# Designing a minibinder for a TfoX/Sxy family protein

The target is a TfoX/Sxy family protein from a Chloroflexota bacterium.

Target sequence: MPREMPKFTKTPPEVVAAFDGASPARSDIARKTMFSYPALFVNGNMFAFTFGPKIAVRLDETGRAKATKAGARRFEPMPGRPMGEYVEVPAKDMKGASLKRWIADGLAYAETLPAKTAKTKKTASKNTSKKANK

Starting binder: QLFDVSRYRFTPEERAQVLELMRAILAPDYPLDPDPEEIRIERLMFADHPEVQGVIRFLFYLRGLLGSDPEKARAAREAIRAIRREIRAQ

Here is the predicted structure of the unmutated complex.
């Protein structure tokens, strides 16, 4: 079989609406895009995003094991190629309170990660952080 | 970076994908630098298409310039238009 050419299927408007409705309402959470897909960041660390018709959340190893028992699979942007710490939200959980719980779990994990800030290691941050602050 | 898209020949399928990637990467609210997760997605999705990966990396670079001073942003927009034109002409 020929290799499949990757596709960037547009996220259906109802999935975007469900994702945004399930997103935590906090001023320290940034909504950005990644390949036109909505994505949520806390302290510079991504924890949830849409990808075509799907939603993925970031979990640690324990969280991924729990998610597998709850019916989730690893998130794969291409079949057979799982992406890091991300799991795909099961179709049954793609809206409402279930989705809120999945996204909240991703947020909780991401809050434990080192912040990605304009203040870098001391030796390099002086030139860049000075510009960024002013 | 002296990346020149005209030095690469893309299959018809690859050309269509480059045009779709330009839309996807340059959408509103893009970050200045690619997030490590964007890089990871690119590597996972296009492992078998190294020419397309090269264009994606160059598009990330140009996207960063769009957030720079007005002169660099203008040059980046001109470069983006030139890529689109070249891909369509092949």
């Amino acid at each position: 079989m020929p290799r499949e050419m990757p596709k960037f299927t547009k996220t259906p408007p109802e999935v975007v609406a469900a994702f945004d409705g399930a997103s935590p309402a906090r001023s320290d959470i940034a909504r950005k895009t990644m390949f036109s897909y909505p994505a949520l960041f806390v302290n510079g660390n991504m924890f949830a995003f849409t990808f075509g018709p799907k939603i993925a959340v970031r979990l640690d190893e324990t969280g991924r094991a729990k998610a597998t028992k709850a019916g989730a699979r690893r998130f794969e942007p291409m079949p057979g190629r799982p992406m890091g710490e991300y799991v795909e939200v099961p179709a049954k959980d793609m809206k409402g309170a279930s989705l809120k719980r999945w996204i909240a779990d991703g947020l909780a994990y991401a809050e434990t990660l080192p912040a990605k800030t304009a203040k870098t290691k001391k030796t390099a941050s002086k030139n860049t952080s000075k510009k960024a602050n002013k | 970076q002296l990346f020149d898209v005209s030095r690469y020949r893309f299959t018809p399928e690859e050309r269509a994908q480059v045009l779709e990637l330009m839309r996807a990467i340059l959408a509103p609210d893009y970050p200045l630098d690619p997030d490590p997760e964007e890089i990871r997605i690119e590597r996972l999705m296009f492992a078998d298409h190294p020419e397309v990966q090269g264009v994606i990396r160059f598009l990330f670079y140009l996207r960063g310039l769009l957030g720079s001073d007005p002169e660099k942003a203008r040059a980046a927009r001109e470069a983006i238009r030139a890529i689109r034109r070249e891909i369509r002409a092949q």

All structures and outcomes here are computed rather than measured, with the effect of each substitution inferred from a prediction of the complex.

## The second helix and its neighbours

Problem: In the starting design, the first reference, binder E37 touches target M46, M83 and Y86, with a salt bridge to R58 and a hydrogen bond to Y86. Binder F46 rests on target P6 and F8. What do E37F and F46L do together?

Solution: The variant is predicted to bind more weakly. Binder F37 keeps only target M46 and M83, while L46 retains both partners and adds target M5. Losing the glutamate's polar bonds is a plausible cause, though neither substitution is tested alone.

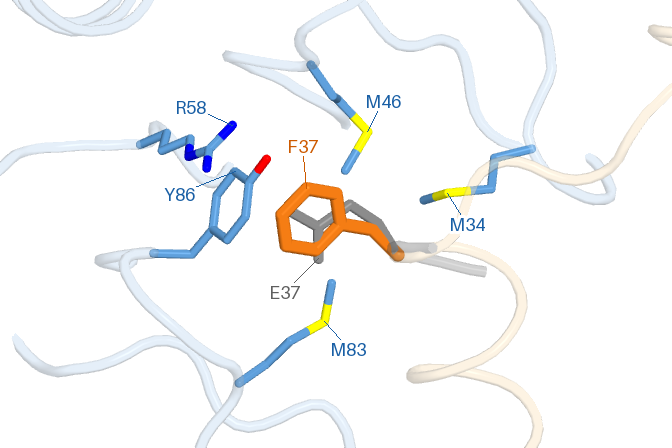
E37F, with the old side chain gray, the new one orange, and target residues including M46, R58, M83 and Y86 blue. Each close-up shows one of several predicted models, with close polar atoms joined by dashes; the text goes by what most predictions agree on, which may be fewer bonds.

Problem: Binder M45 sits among target P6, F8, F51, P77 and M78. How does M45Y fare?

Solution: The modelled interface improves, and this variant becomes the reference. Tyrosine meets the same residues, so the contacts offer no clear explanation, although a ring may suit these prolines and phenylalanines. Elsewhere, binder D29 gains a backbone hydrogen bond with target T33, and binder E37 loses its hydrogen bond to target Y86.

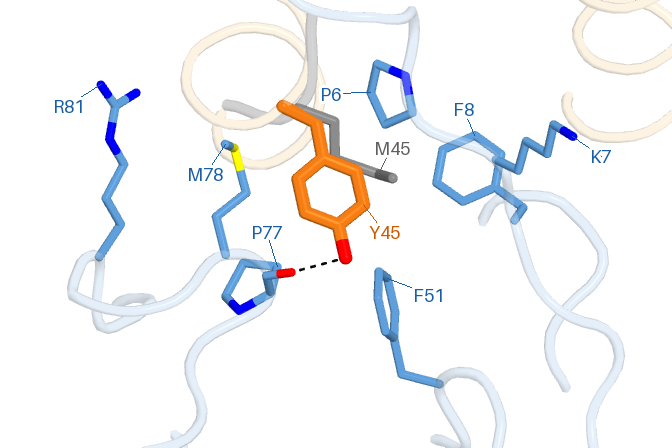
M45Y among target P6, F8, F51, P77 and M78.

Problem: Binder E37 still lies against target M46, M83 and Y86. What follows from E37L?

Solution: Predicted binding is far weaker. The binder cannot be placed with confidence, leaving its new contacts unknown. Despite the surrounding methionines, the site may prefer an acidic side chain, perhaps because target R58 is near.

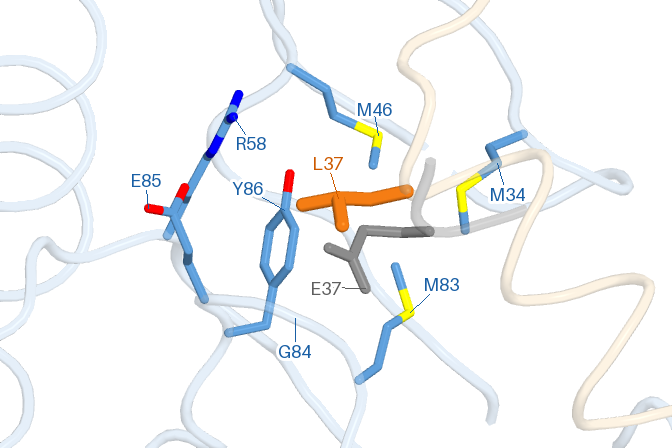
E37L near target M46, R58, M83 and Y86.

Problem: Binder Q17, in the first helix, touches target M5 and hydrogen-bonds to its backbone, while binder E38 meets target M34 and F35. What happens with Q17Y and E38K?

Solution: The pair is expected to hurt greatly, and no reliable arrangement emerges. Either the bulky ring at 17 or the reversed charge at 38 could be responsible.

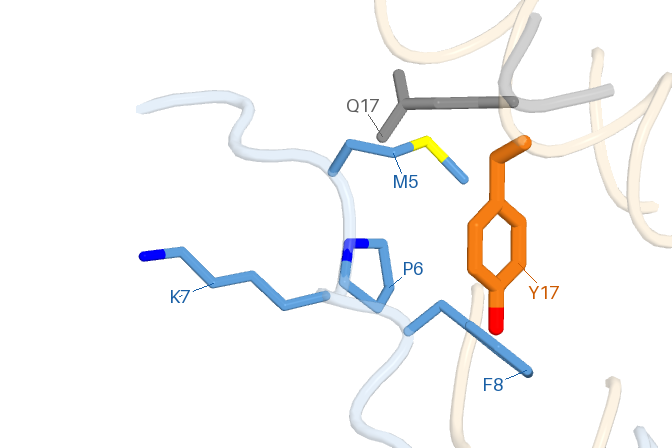
Q17Y beside target M5, P6, K7 and F8.

Problem: What does E38Q do on its own, where the binder's glutamate lies against target M34 and F35?

Solution: It is predicted to be harmful. Binder Q38 keeps only target M34, the binder shifts, and its I25 also leaves target F35. Since glutamine is about the size of glutamate, the carboxylate itself may help position the binder.

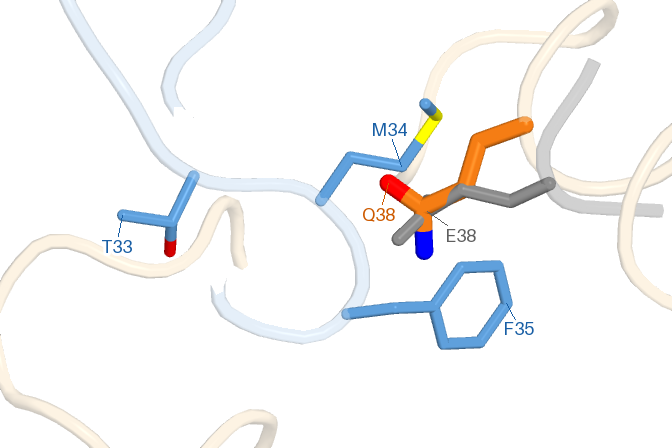
E38Q with target T33, M34 and F35.

Problem: Binder L32, in a loop, has no steady partner, whereas Y45 contacts target P6, F8, F51, P77 and M78. How do L32Y and Y45N compare with the reference?

Solution: The variant is predicted to bind much worse, and its placement is uncertain. A small polar asparagine probably suits the nonpolar patch poorly, though L32Y may contribute.

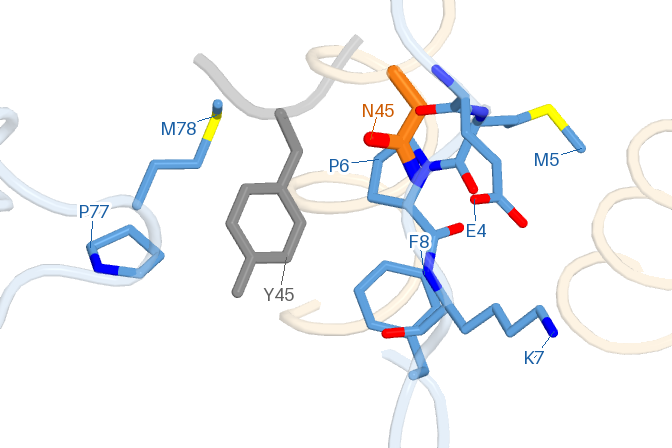
Y45N laid onto the reference pose, near target P6, F8, P77 and M78.

Problem: Binder F46 covers target M5, P6 and F8, and A47, in the following loop, grazes target R81. What is the effect of F46M and A47L?

Solution: The modelled interface deteriorates sharply, leaving no trustworthy contacts to inspect. Lost aromatic packing at 46 and added bulk at 47 are both possible causes.

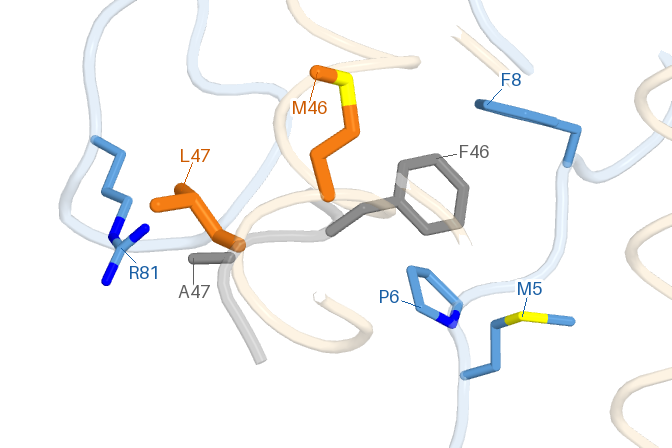
F46M and A47L overlaid on the reference pose, with target M5, P6, F8 and R81.

Problem: Binder D35, just before the second helix, touches target F41 and M46, and binder E37 touches target M46, M83 and Y86. What comes of D35N with E37N?

Solution: Binding is expected to be much weaker, with no dependable position for the binder. Both substitutions remove negative charge, which may matter near target R58, and E37N also shortens the side chain.

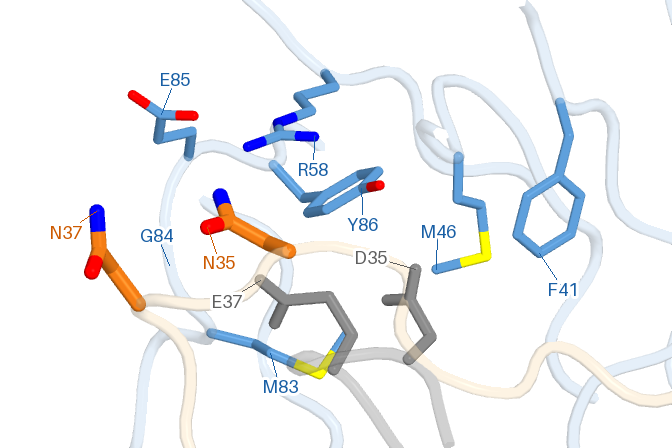
D35N and E37N laid onto the reference pose, near target F41, M46, R58, M83 and Y86.

## The third helix and the loops

Problem: Binder F60, in the third helix, contacts target F35, while binder E37 meets target M46, M83 and Y86. How does E37M with F60V fare?

Solution: This combination is predicted to be very harmful. The binder shifts, its M37 lies against target M34, M46, F49 and M83, and its V60 has no lasting contact. Valine is probably too short to reach target F35, but its effect cannot be separated from the lost charge at 37.

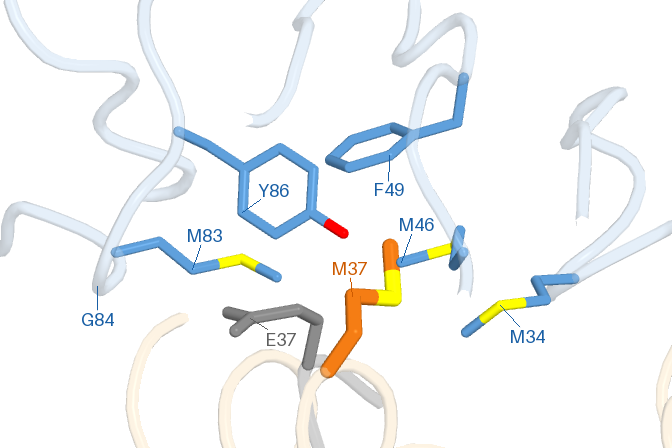
E37M among target M34, M46, F49, M83 and Y86.

Problem: Binder V52, in the third helix, rests on target M5, and binder loop residue D69 brushes target K126. What do V52A and D69E do?

Solution: They are expected to hurt considerably, and the prediction settles on no reliable complex. Because D69E preserves charge, reduced packing on target M5 is a tempting explanation, but it remains untested.

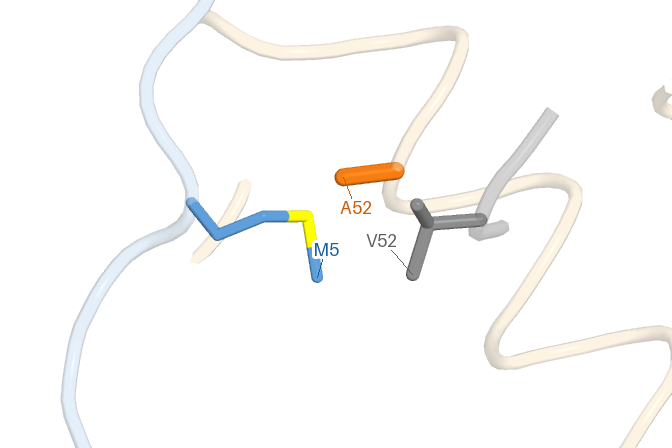
V52A beside target M5.

Problem: Binder loop residue Y30 makes slight contact with target T33, and binder Y45 meets target P6, F8, F51, P77 and M78. What happens with Y30H and Y45V?

Solution: The variant is predicted to bind more tightly, and both substitutions enter the reference. Binder H30 skims target T33 and F35, while V45 keeps target P6, F8 and P77. Binder E38 gains a hydrogen bond to the backbone of target F35, which may contribute. Neither substitution can be credited alone, but position 45 apparently does not need a ring.

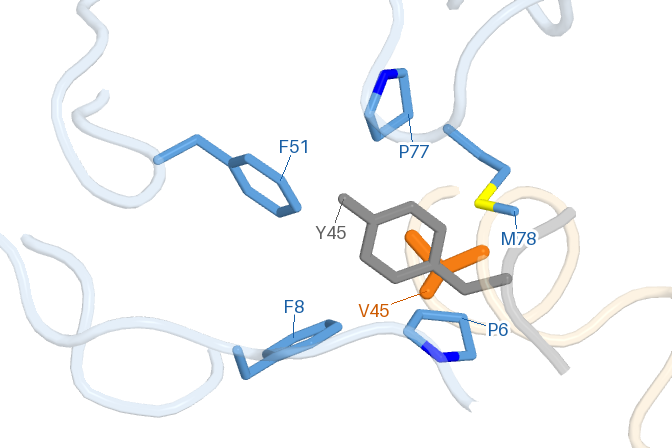
Y45V with target P6, F8, F51, P77 and M78.

## Around target F35 and F8

Problem: Binder E38 now touches target M34 and F35 and hydrogen-bonds to the latter's backbone. What does E38S change?

Solution: The modelled interface deteriorates. Serine still touches target F35 but loses M34 and the hydrogen bond, probably because it lacks glutamate's reach and its strongly accepting carboxylate.

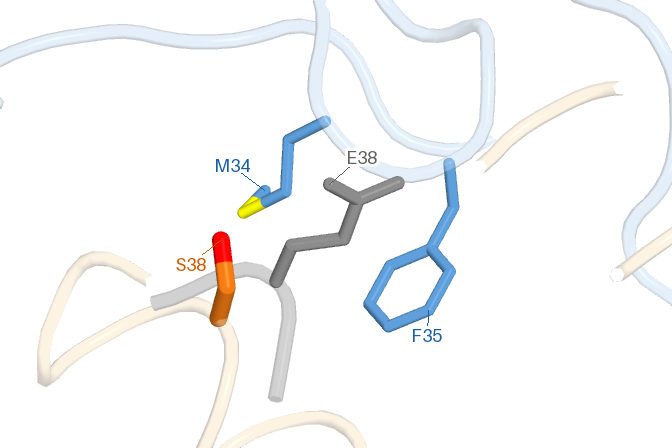
E38S next to target M34 and F35.

Problem: Binder I25, in the first helix, leans on target F35. How does I25A compare?

Solution: It is predicted to bind far more weakly. Alanine still contacts target F35, but binder E38 loses its hydrogen bond to that residue's backbone. The larger isoleucine likely covers the ring better and helps hold this target loop in place.

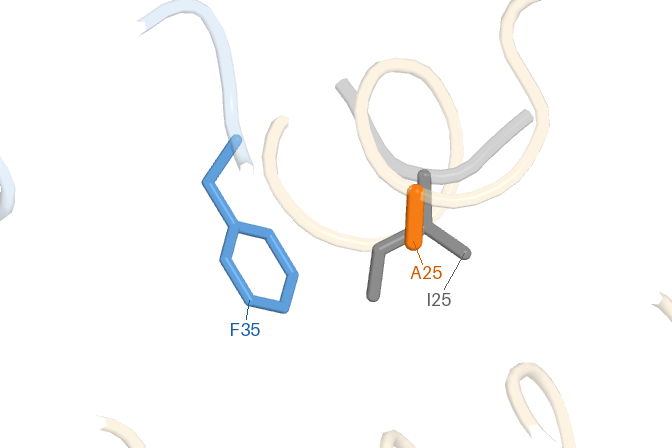
I25A beside target F35.

Problem: Binder V45 touches target P6, F8 and P77, and binder F46 touches target M5, P6 and F8. What results from V45M and F46Y?

Solution: The pair is predicted to be helpful and is carried forward as the reference. Binder M45, the starting residue again, adds target F51 and a backbone hydrogen bond to target R81. Binder Y46 keeps only target P6, while binder Q17 and E20 now reach target F8. Methionine may fill the nonpolar patch better than valine, though Y46 could equally contribute.

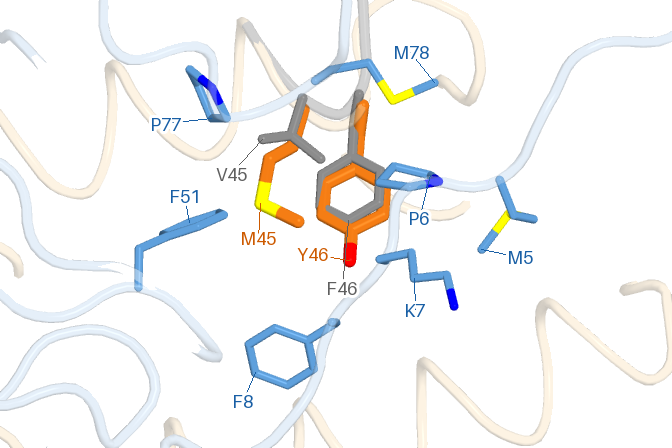
V45M and F46Y near target M5, P6, F8, F51 and P77.

## Along the first and second helices

Problem: Binder L21 contacts target F8 and F35. Binder L44 lies against target P77, R81 and M83, with its backbone hydrogen-bonded to R81. What do L21I and L44Y do?

Solution: Much weaker binding is predicted. Binder I21 keeps both phenylalanines, but Y44 loses target M83 and the hydrogen bond. Tyrosine may fit poorly in leucine's space, although isoleucine's different branching could also disturb the first helix, where Q17 loses its bond to the backbone of target P6.

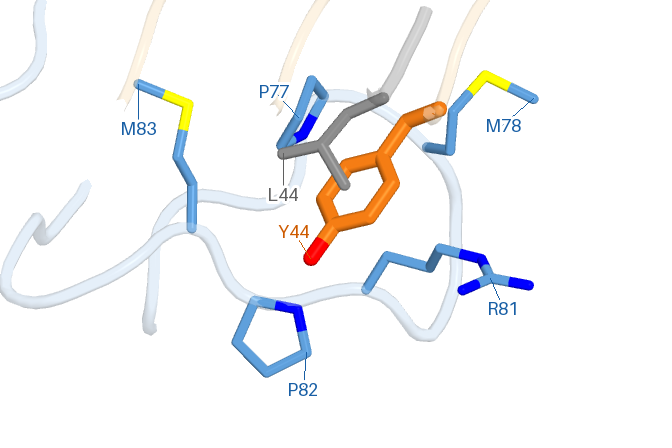
L44Y among target P77, M78, R81, P82 and M83.

Problem: With binder L21 on target F8 and F35, and binder L44 on target P77, R81 and M83, what about L21P and L44P?

Solution: These substitutions are expected to hurt severely, and the binder has no convincing placement. Proline lacks the backbone amide hydrogen that a helix uses, so either helix, or both, may be distorted.

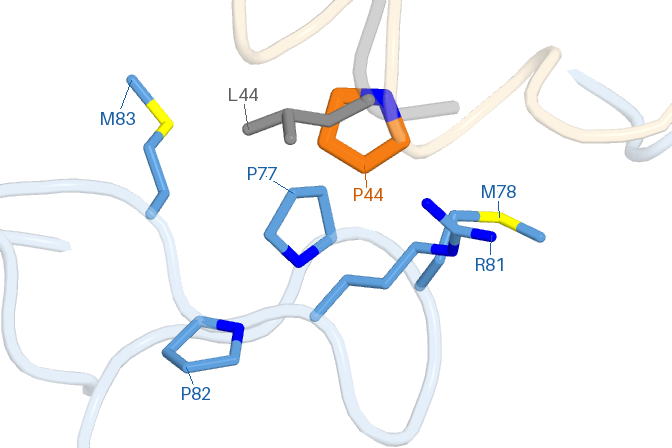
L44P from the paired variant, with target P77, M78, R81 and M83.

Problem: How does L44P fare alone, replacing the binder leucine that meets target P77, R81 and M83?

Solution: It too is predicted to bind far worse, so a large loss does not require L21P. Binder P44 keeps target P77 and the backbone hydrogen bond to R81, but no longer packs against R81 or M83. Lost packing and helix strain are both likely reasons.

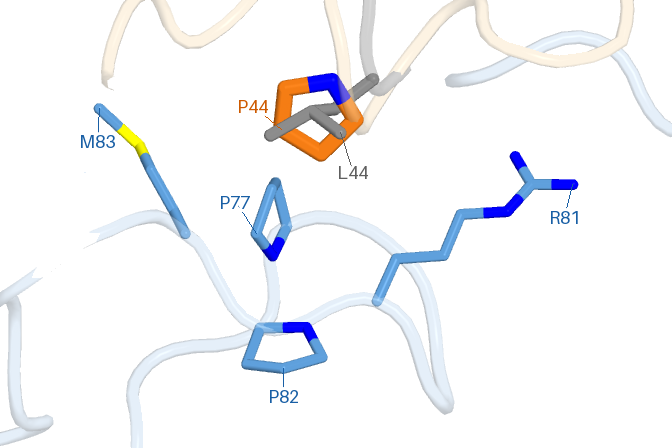
L44P alone, with target P77, R81, P82 and M83.

## The edges of the interface

Problem: Binder P36, at the start of the second helix, only grazes target K121. What does P36Q do?

Solution: The modelled interface deteriorates greatly. Glutamine finds no steady partner, and farther away, binder E13 and Q17 leave target M5 while binder F10 and V18 meet it. Local contacts do not explain the result, but proline often suits the beginning of a helix and may set this one's position.

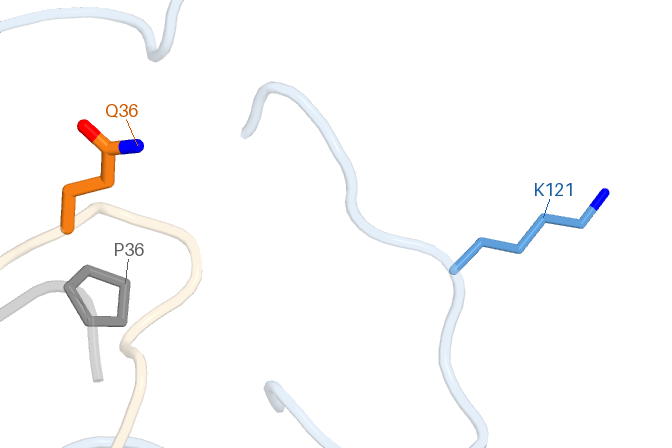
P36Q near target K121.

Problem: Binder E13 touches target M5. Binder loop residue D48 rests against target R3, hydrogen-bonds to it through its own backbone, and forms a salt bridge with target R81. What follows from E13F and D48Q?

Solution: The variant is expected to bind much more weakly, and its contacts cannot be assigned reliably. Neutral glutamine cannot form the salt bridge, which is a plausible cost, though the new ring at 13 may also matter.

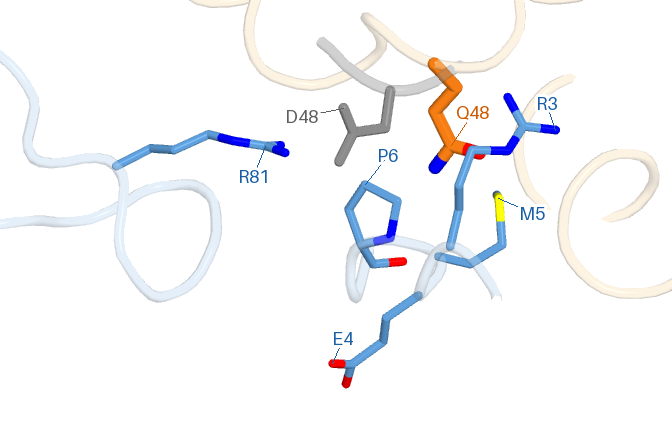
D48Q laid onto the reference pose, near target R3, M5 and R81.

## What the target wants from a binder

The best design overall comes from the V45M and F46Y variant and is predicted to bind far better than the start, with a confidently modelled interface. Because position 45 returns to methionine, its net substitutions are Y30H and F46Y.

Final binder: QLFDVSRYRFTPEERAQVLELMRAILAPDHPLDPDPEEIRIERLMYADHPEVQGVIRFLFYLRGLLGSDPEKARAAREAIRAIRREIRAQ

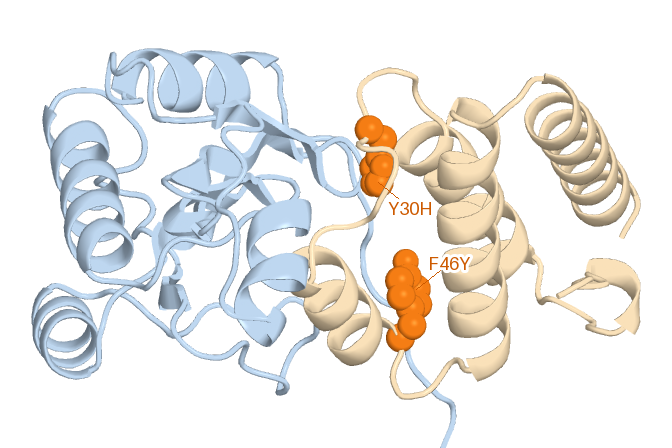
The whole final complex, with the target pale blue, the binder pale orange, and side chains that differ from the start as orange spheres.

The predictions favor a nonpolar core, with binder L21, I25, I41 and F60 around target F35, and binder L44 against target P77, R81 and M83. Binder position 45 faces target P6, F8 and P77 and accepts methionine, tyrosine or valine, depending on context. Every reference has an aromatic residue at 46.

Around this core, they favor acidic side chains: binder E37 by target R58 and Y86, binder E38 at the backbone of target F35 and, less certainly, binder D48 by target R81. They also favor keeping the binder's proline at 36. The changes to avoid are replacing glutamate at 37 or 38, trimming I25 to alanine and putting proline at 44. On the weaker evidence of paired substitutions, the predictions also disfavor tyrosine at 44, asparagine at 45 and smaller side chains at 52 and 60.